An aspartate on the side of a helix marks our site, a charge with a greasy patch on one side and the edge of a β-strand nearby. The target is a PqqD family protein from Alphaproteobacteria, possibly one domain of it, and the binder is a nanobody. All the structures and binding outcomes we discuss come from a model; none is a measurement.

Here is the target: MIFPPETVFTRSPDPLTTEIDGDVVMMDLASSAYFNLDSIGAAIWARLETPTRFEDLCGELHARYDAPLDIIRRDVAALLADMLTHGLVRKEAT

And here is the starting nanobody: QVQLQESGGGLVQPGGSLRLSCAASGTGANTYNMGWYRQAPGKERELVASIIGAFATIYAESVEGRFTISRDNVKNTLYLQMNSLKPEDTAMYYCRDRDTDSWGQGTQVTVSS

Folding the sequences together gives this model.
Amino acid sequence: MIFPPETVFTRSPDPLTTEIDGDVVMMDLASSAYFNLDSIGAAIWARLETPTRFEDLCGELHARYDAPLDIIRRDVAALLADMLTHGLVRKEAT
Amino acid sequence: QVQLQESGGGLVQPGGSLRLSCAASGTGANTYNMGWYRQAPGKERELVASIIGAFATIYAESVEGRFTISRDNVKNTLYLQMNSLKPEDTAMYYCRDRDTDSWGQGTQVTVSS
């Protein structure tokens, strides 16, 4: 359910994205599904332009947002798992 | 064990609206990673909309712009607002808790003139 802290994620090369009022909308062409990322989700997406360790991503969010770290880890892991399933992000070898 | 109960289905004319509710109860119930799925007669169950933590929502292309998923974390209740309903939206609608892989019994939505 939660990734090892050292797991490195990055954006896949060519997802279809657009920005609407600070939110990011992404489309998975294979499943014909739309992801609507709010401002926090959009910040995660922006951060993954560069390969980023799971623990570093969660720590940066914890420093910026007033939420418990365990909730951040759970919710970030859920988002990344769905993004992996839809090919929007990829894991890199460590 | 999480238990899920859907409500709000019914018969509605094309262009109409319905609001579905899914009440989650039991130990560990929450609405952070829940979604709505539907199954029309003779078809596979398909994703309609899902919430992913506090970060994102997913919608099937066929409902995007017409349906809105939302939640009330205090009541542990998931909602689906369905506007501009079409005959092809006719299906049994199911609530799912993705963390526990729990499903509700479903609520029928029928769109017919």

Numbering runs sequentially along each chain, not by an antibody scheme. Mutated residues are always the binder's, and the residues they contact are the target's. At the outset, the binder's CDR2 pairs with the target strand, while its CDR3 Arg98 forms a salt bridge with that aspartate, Asp82. We compare each design with the parent sequence, the best so far.

We begin in CDR2 with p.Ile52Phe and p.Ala54Val. Ile52 rests against Ala78, Leu79 and Asp82, while Ala54 grazes Asp38 and Asp75. Predicted binding is weaker, and the model cannot place the binder reliably. Both side chains grow, so crowding is plausible.

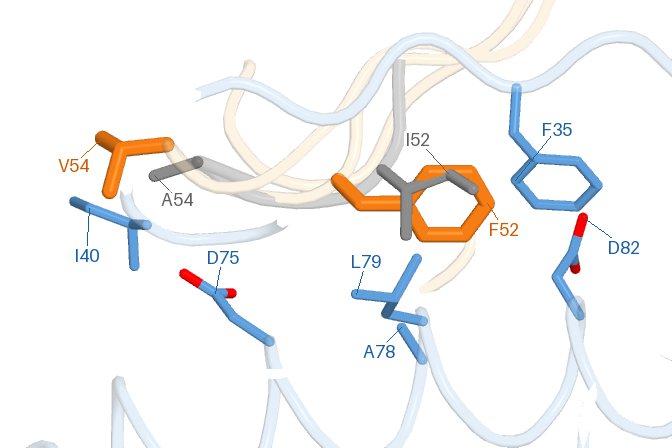
Mutations p.Ile52Phe and p.Ala54Val near Asp75, Leu79 and Asp82, with old side chains gray, new ones orange and target residues blue. The close-ups each come from a single predicted structure, whose polar contacts are dashed; the text counts only contacts that most of the models share.

Next come p.Gly53Lys and p.Tyr59Lys. Gly53 brushes Asp75, and Tyr59 pairs its backbone with Tyr34. The combination is predicted to impair binding, leaving no dependable structure. Lysine might complement the aspartate, but there may be little room where the glycine sits.

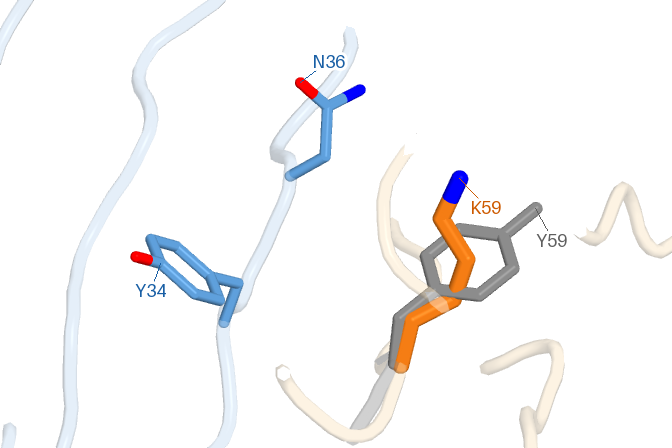
Mutation p.Tyr59Lys beside Tyr34 and Asn36.

What about p.Gly53His with p.Arg98Asn, changing the glycine near Asp75 and the arginine that bridges to Asp82? Predicted binding is weaker, with the arrangement uncertain. Asparagine cannot supply that positive charge, though the bulky histidine could also be responsible.

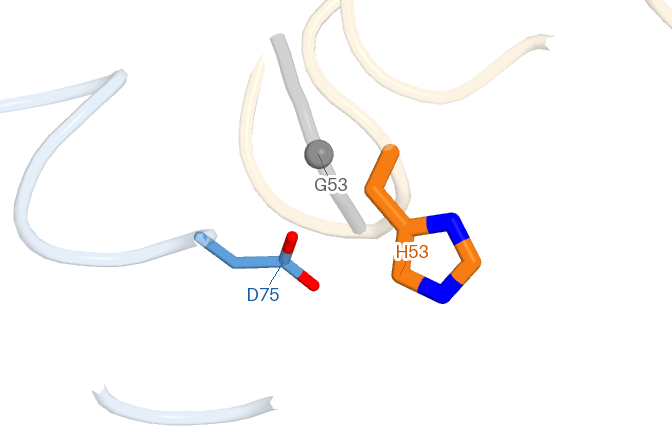
Mutation p.Gly53His beside Asp75.

With p.Ile52Gln and p.Arg98His, we alter the contact with Ala78 and Leu79 along with the Asp82 salt bridge. This is predicted to impair binding, and no clear complex emerges. Glutamine probably suits the nonpolar patch poorly, and histidine is mostly uncharged.

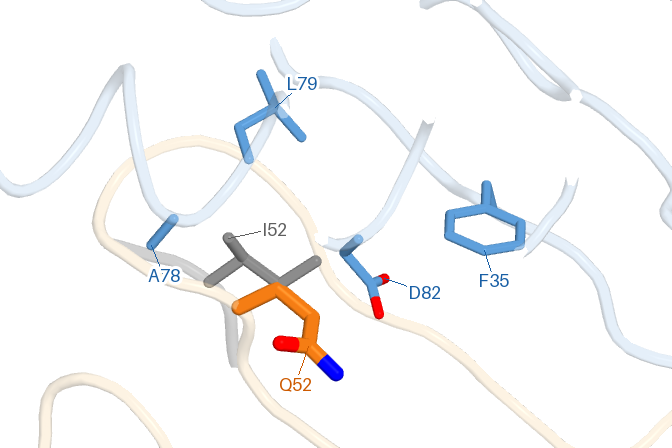
Mutation p.Ile52Gln among Phe35, Ala78, Leu79 and Asp82.

Now take p.Phe55Leu and p.Tyr59Asn. Phe55 sits in a pocket of Ile40, Ile44, Asp75, Val76 and Leu79, its backbone bonded to Asp38; Tyr59 pairs with Tyr34. Predicted binding is stronger, and this becomes the parent sequence. Both new residues keep the same partners, so the contacts do not explain the gain.

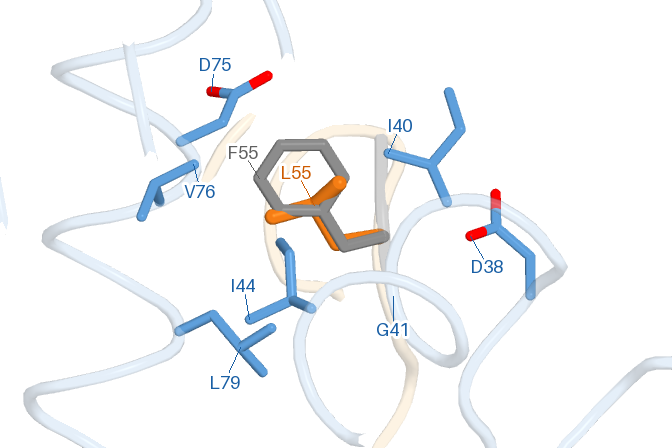
Mutation p.Phe55Leu among Ile40, Ile44, Val76 and Leu79.

Along the strand, we try p.Thr57Leu and p.Ile58Asp. Thr57 makes a backbone hydrogen bond with Asn36, and Ile58 leans on Phe35 and Asp82. Predicted binding is much weaker, without a trustworthy structure. Putting a carboxylate beside Asp82 probably causes repulsion.

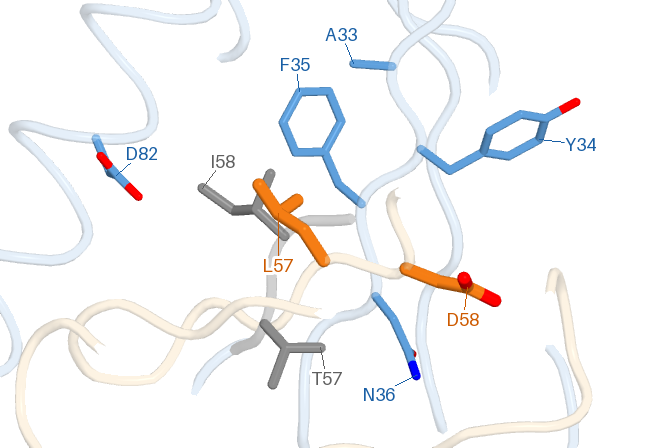
Mutations p.Thr57Leu and p.Ile58Asp near Phe35, Asn36 and Asp82.

Consider p.Tyr32Trp and p.Ala56Ile. The binder's Tyr32, in CDR1, lies against Arg74, and Ala56 touches Leu37. These mutations are predicted to impair binding, and the binder's placement is unsure. A branched side chain may not fit where the alanine sits.

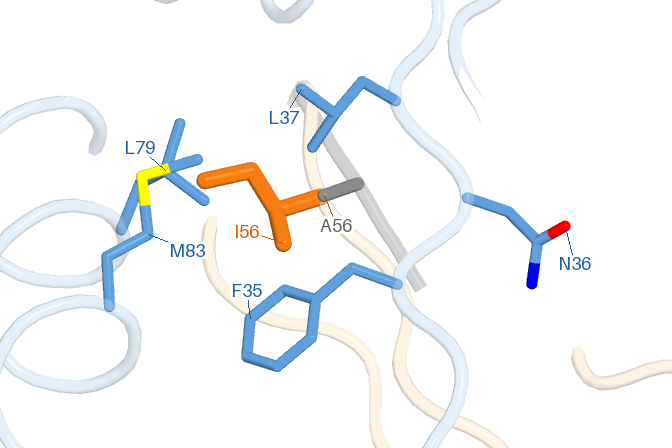
Mutation p.Ala56Ile, overlaid on the parent's pose, near Phe35, Leu37 and Leu79.

The next design carries p.Ile58Tyr and p.Asn59Arg, replacing the isoleucine on Phe35 and Asp82 and the asparagine paired with Tyr34. Predicted binding is far weaker. With no reliable complex to inspect, we can only suspect that one larger side chain disturbs the strand pairing.

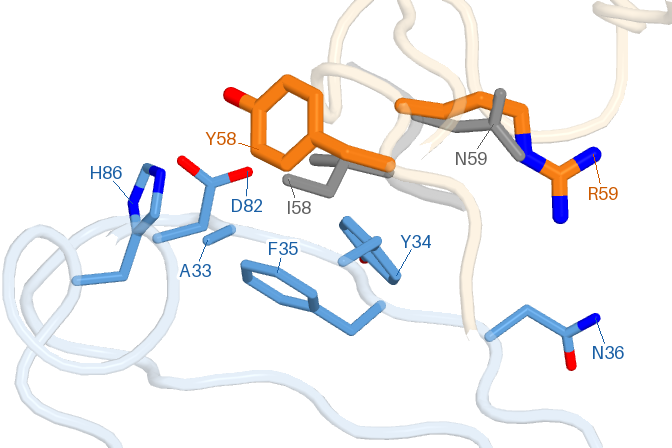
Mutations p.Ile58Tyr and p.Asn59Arg near Tyr34, Phe35, Asp82 and His86.

We turn to p.Tyr32Gln and p.Thr57Lys, whose original residues meet Arg74 and Asn36, respectively. Predicted binding is essentially unchanged, and we keep the parent sequence. Glutamine still lies against Arg74, and lysine retains the Asn36 bond, presumably because it uses the backbone.

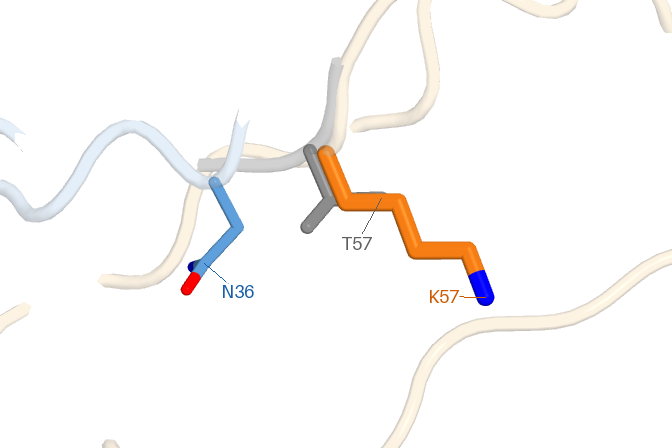
Mutation p.Thr57Lys beside Asn36.

Then come p.Tyr32Ile and p.Ala56Val, at the contacts with Arg74 and Leu37. They are predicted to impair binding severely, and the model settles on no convincing arrangement. Branching at position 56 is again a suspect, though position 32 changes too.

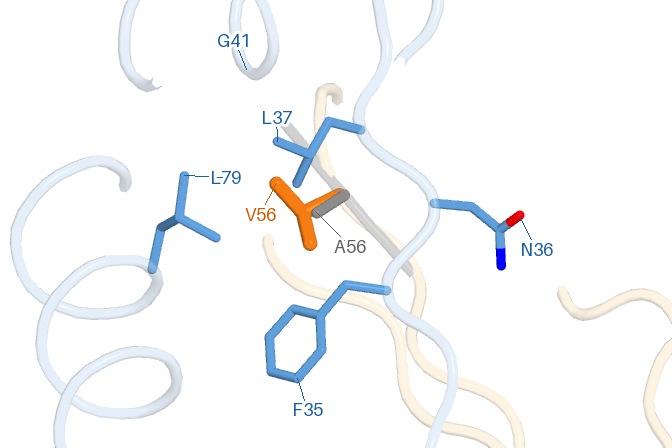
Mutation p.Ala56Val, overlaid on the parent's pose, near Phe35, Leu37 and Leu79.

Now we combine p.Leu55Tyr and p.Ile58Arg. Leu55 occupies the pocket, and Ile58 touches Phe35 and Asp82. Predicted binding is much stronger, giving us a new parent sequence. Tyr55 keeps the pocket contacts and adds Gly41. Arg58 stays on Phe35, forms salt bridges with Asp28 and Asp82, and hydrogen-bonds to His86. Nearby, the binder's Ile52 and Ala56 shift onto Phe35, and its Ala54 settles on Asp75. Better filling and charge pairing could both contribute; we cannot separate them.

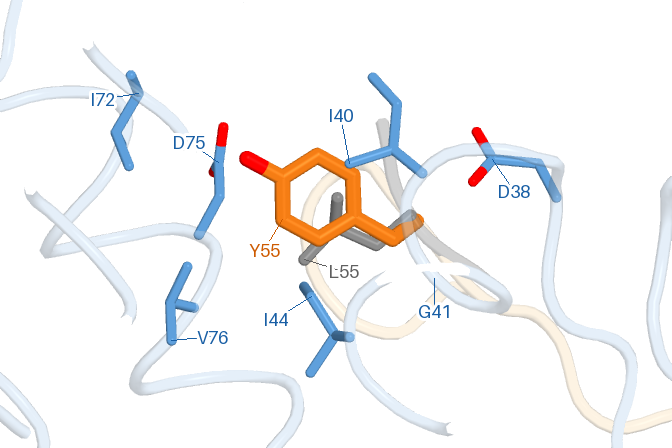
Mutation p.Leu55Tyr among Ile40, Gly41, Ile44 and Val76.

On that background, p.Ala54Lys and p.Ala56Pro replace the alanines touching Asp75 and Phe35. The pair is predicted to impair binding greatly, and yields no credible complex. Proline may distort the backbone as it enters the strand, or lysine may lack space.

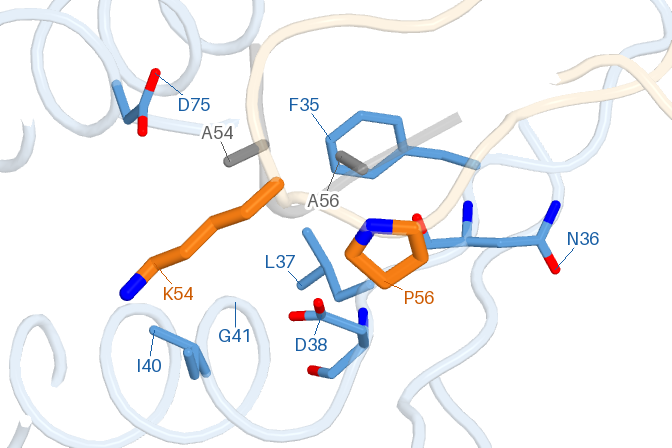
Mutations p.Ala54Lys and p.Ala56Pro, overlaid on the parent's pose, near Phe35, Asp38 and Asp75.

Next are p.Asn33Gly and p.Gly53Ser. Both original residues skim Ala78, and the glycine also skims Asp75. Predicted binding is weaker. Ser53 presses against Ala78 and Leu79, Gly33 makes no lasting contact, and the binder's Tyr32 stops resting on Arg74. Perhaps even serine crowds the helix, or glycine loosens CDR1.

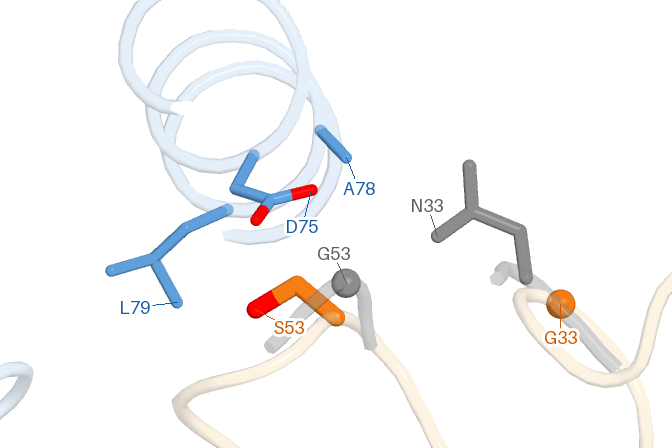
Mutations p.Gly53Ser and p.Asn33Gly near Asp75, Ala78 and Leu79.

What happens with p.Tyr32Leu and p.Tyr55Ile? In this parent, Tyr32 hydrogen-bonds to Arg74, and Tyr55 fills the pocket. The mutations are predicted to impair binding. Leu32 touches Arg74 without the bond, while Ile55 misses Gly41, Ile44 and Val76, suggesting it reaches less deeply. The binder's Arg58 also loses its bridge to Asp82.

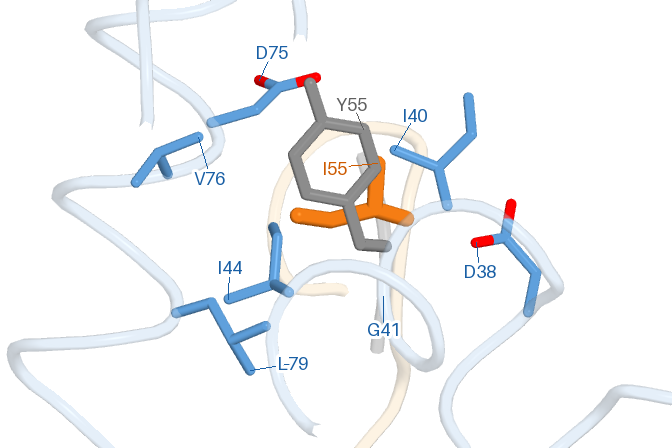
Mutation p.Tyr55Ile among Ile40, Ile44, Val76 and Leu79.

Another design pairs p.Tyr55Met with p.Asn59Asp, changing the pocket residue and the partner of Tyr34. Predicted binding is weaker. Methionine keeps most pocket contacts but loses Val76, and the binder's Glu64 leaves Tyr34. Asp59 adds a hydrogen bond to Asn36, which may not make up for those losses.

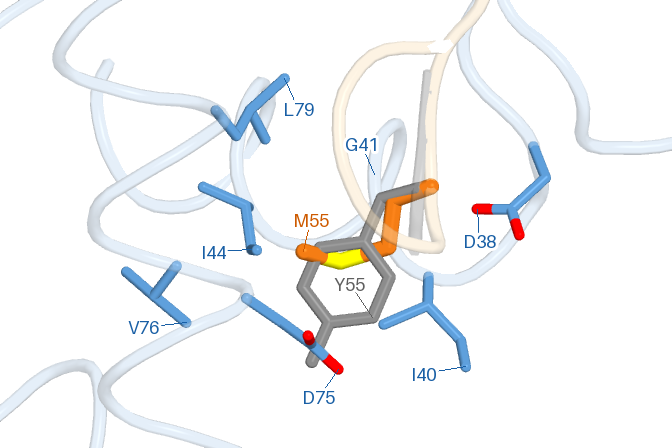
Mutation p.Tyr55Met among Ile40, Ile44, Val76 and Leu79.

Take p.Ile52Asn and p.Asn59Tyr. Ile52 now touches Phe35 and Asp82, and Asn59 pairs with Tyr34. Predicted binding is far weaker, with no secure placement. The tyrosine merely restores the starting residue, so suspicion falls mainly on a polar side chain at position 52.

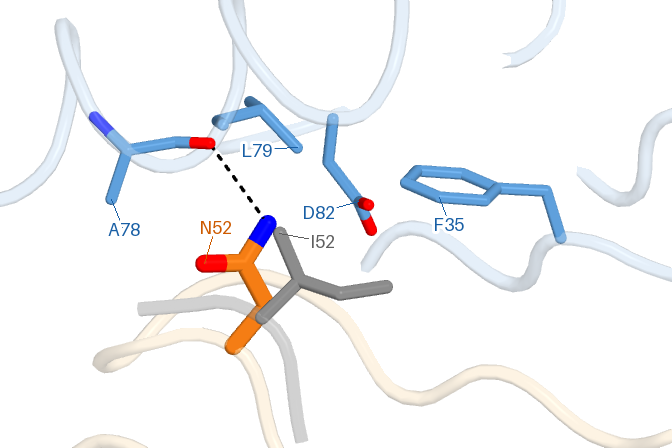
Mutation p.Ile52Asn among Phe35, Ala78, Leu79 and Asp82.

Here we have p.Asn33Trp and p.Arg58Ser. Asn33 grazes Ala78, while Arg58 engages Asp28, Phe35, Asp82 and His86. This design is predicted to impair binding sharply. Tryptophan reaches Met1, Ala78, Ala81 and Asp82, hydrogen-bonding to the last, but serine keeps only Phe35. Losing both of Arg58's salt bridges likely outweighs the added surface.

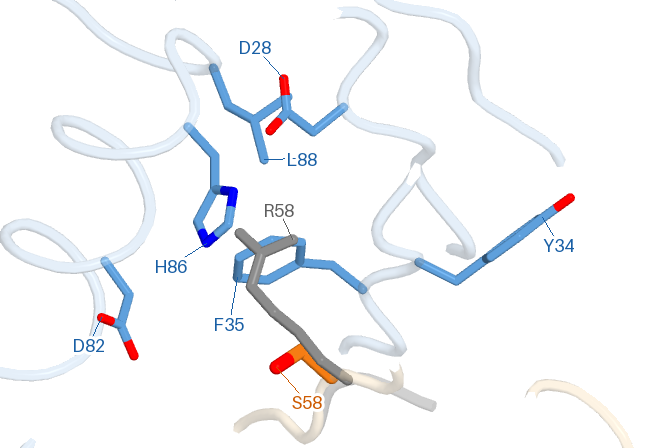
Mutation p.Arg58Ser near Asp28, Phe35, Asp82 and His86.

We move to p.Tyr32Asn and p.Asn59Leu, where the old residues bond to Arg74 and the Tyr34 backbone. They are predicted to improve binding, and both enter the parent sequence. Asn32 hydrogen-bonds to Arg74 and Asp75, Leu59 preserves the strand pairing, and the binder's Ile52 regains Ala78. An amide can both accept and donate hydrogen bonds, which may suit these opposite charges, though leucine could contribute too.

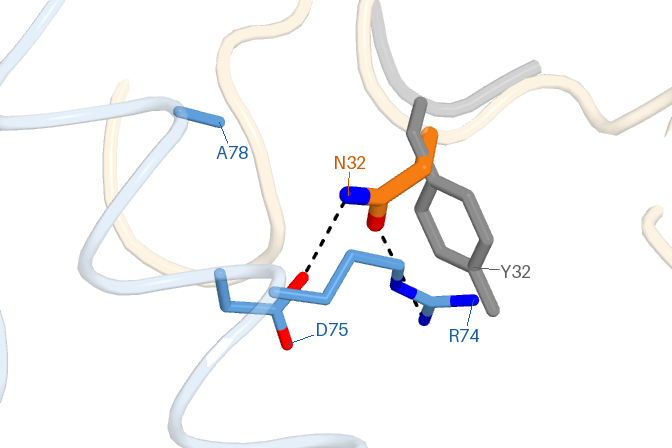
Mutation p.Tyr32Asn near Arg74, Asp75 and Ala78.

Now p.Tyr55Ile comes with p.Thr57Asp, replacing the pocket tyrosine and the threonine paired with Asn36. Predicted binding is much weaker. Asp57 adds a hydrogen bond to Asn36, but Ile55 again misses Ile44 and Val76, and the binder's Arg58 again loses its Asp82 bridge. An underfilled pocket may shift the whole loop.

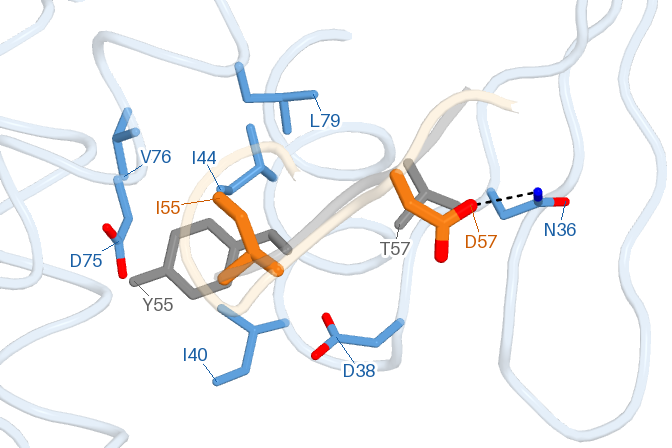
Mutations p.Tyr55Ile and p.Thr57Asp near Asn36, Ile40, Ile44 and Val76.

The best design overall therefore carries p.Tyr32Asn, p.Phe55Tyr, p.Ile58Arg and p.Tyr59Leu. Its modelled interface is confident, and its predicted binding is much stronger than at the start.

Its sequence is: QVQLQESGGGLVQPGGSLRLSCAASGTGANTNNMGWYRQAPGKERELVASIIGAYATRLAESVEGRFTISRDNVKNTLYLQMNSLKPEDTAMYYCRDRDTDSWGQGTQVTVSS

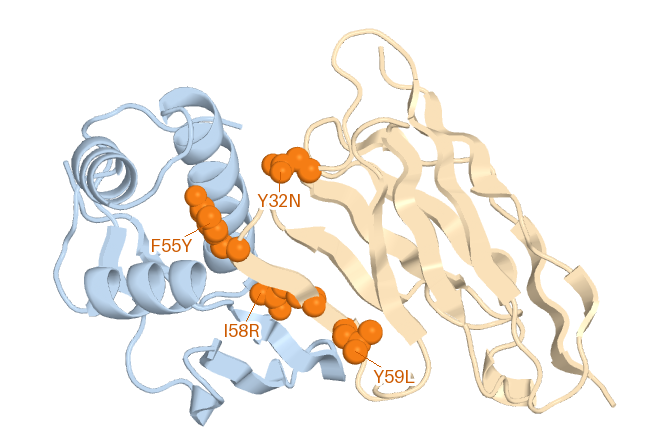
The final complex, with the target pale blue, the binder pale orange and side chains that differ from the start as orange spheres.

So what does this target want? Remembering that every mutation came with a partner, the predictions favor a CDR2 that pairs its backbone with the target from Ser32 to Asp38, through binder positions 61, 59, 57 and 55. Position 55 should reach the target's Ile44 and Val76, as tyrosine does. Position 58 favors arginine between the target's Asp28 and Asp82, with the binder's Arg98 also meeting Asp82. Around them, the predictions favor isoleucine at 52, glycine at 53, alanine at 54 and 56, and asparagine at 32, facing the target's Arg74 and Asp75. Position 57 accepts threonine or lysine, and 59 leucine or asparagine.

They argue against polar or aromatic replacements at 52, added bulk at 53, 54 or 56, isoleucine or methionine at 55, and giving up the positive charge at 58 or 98.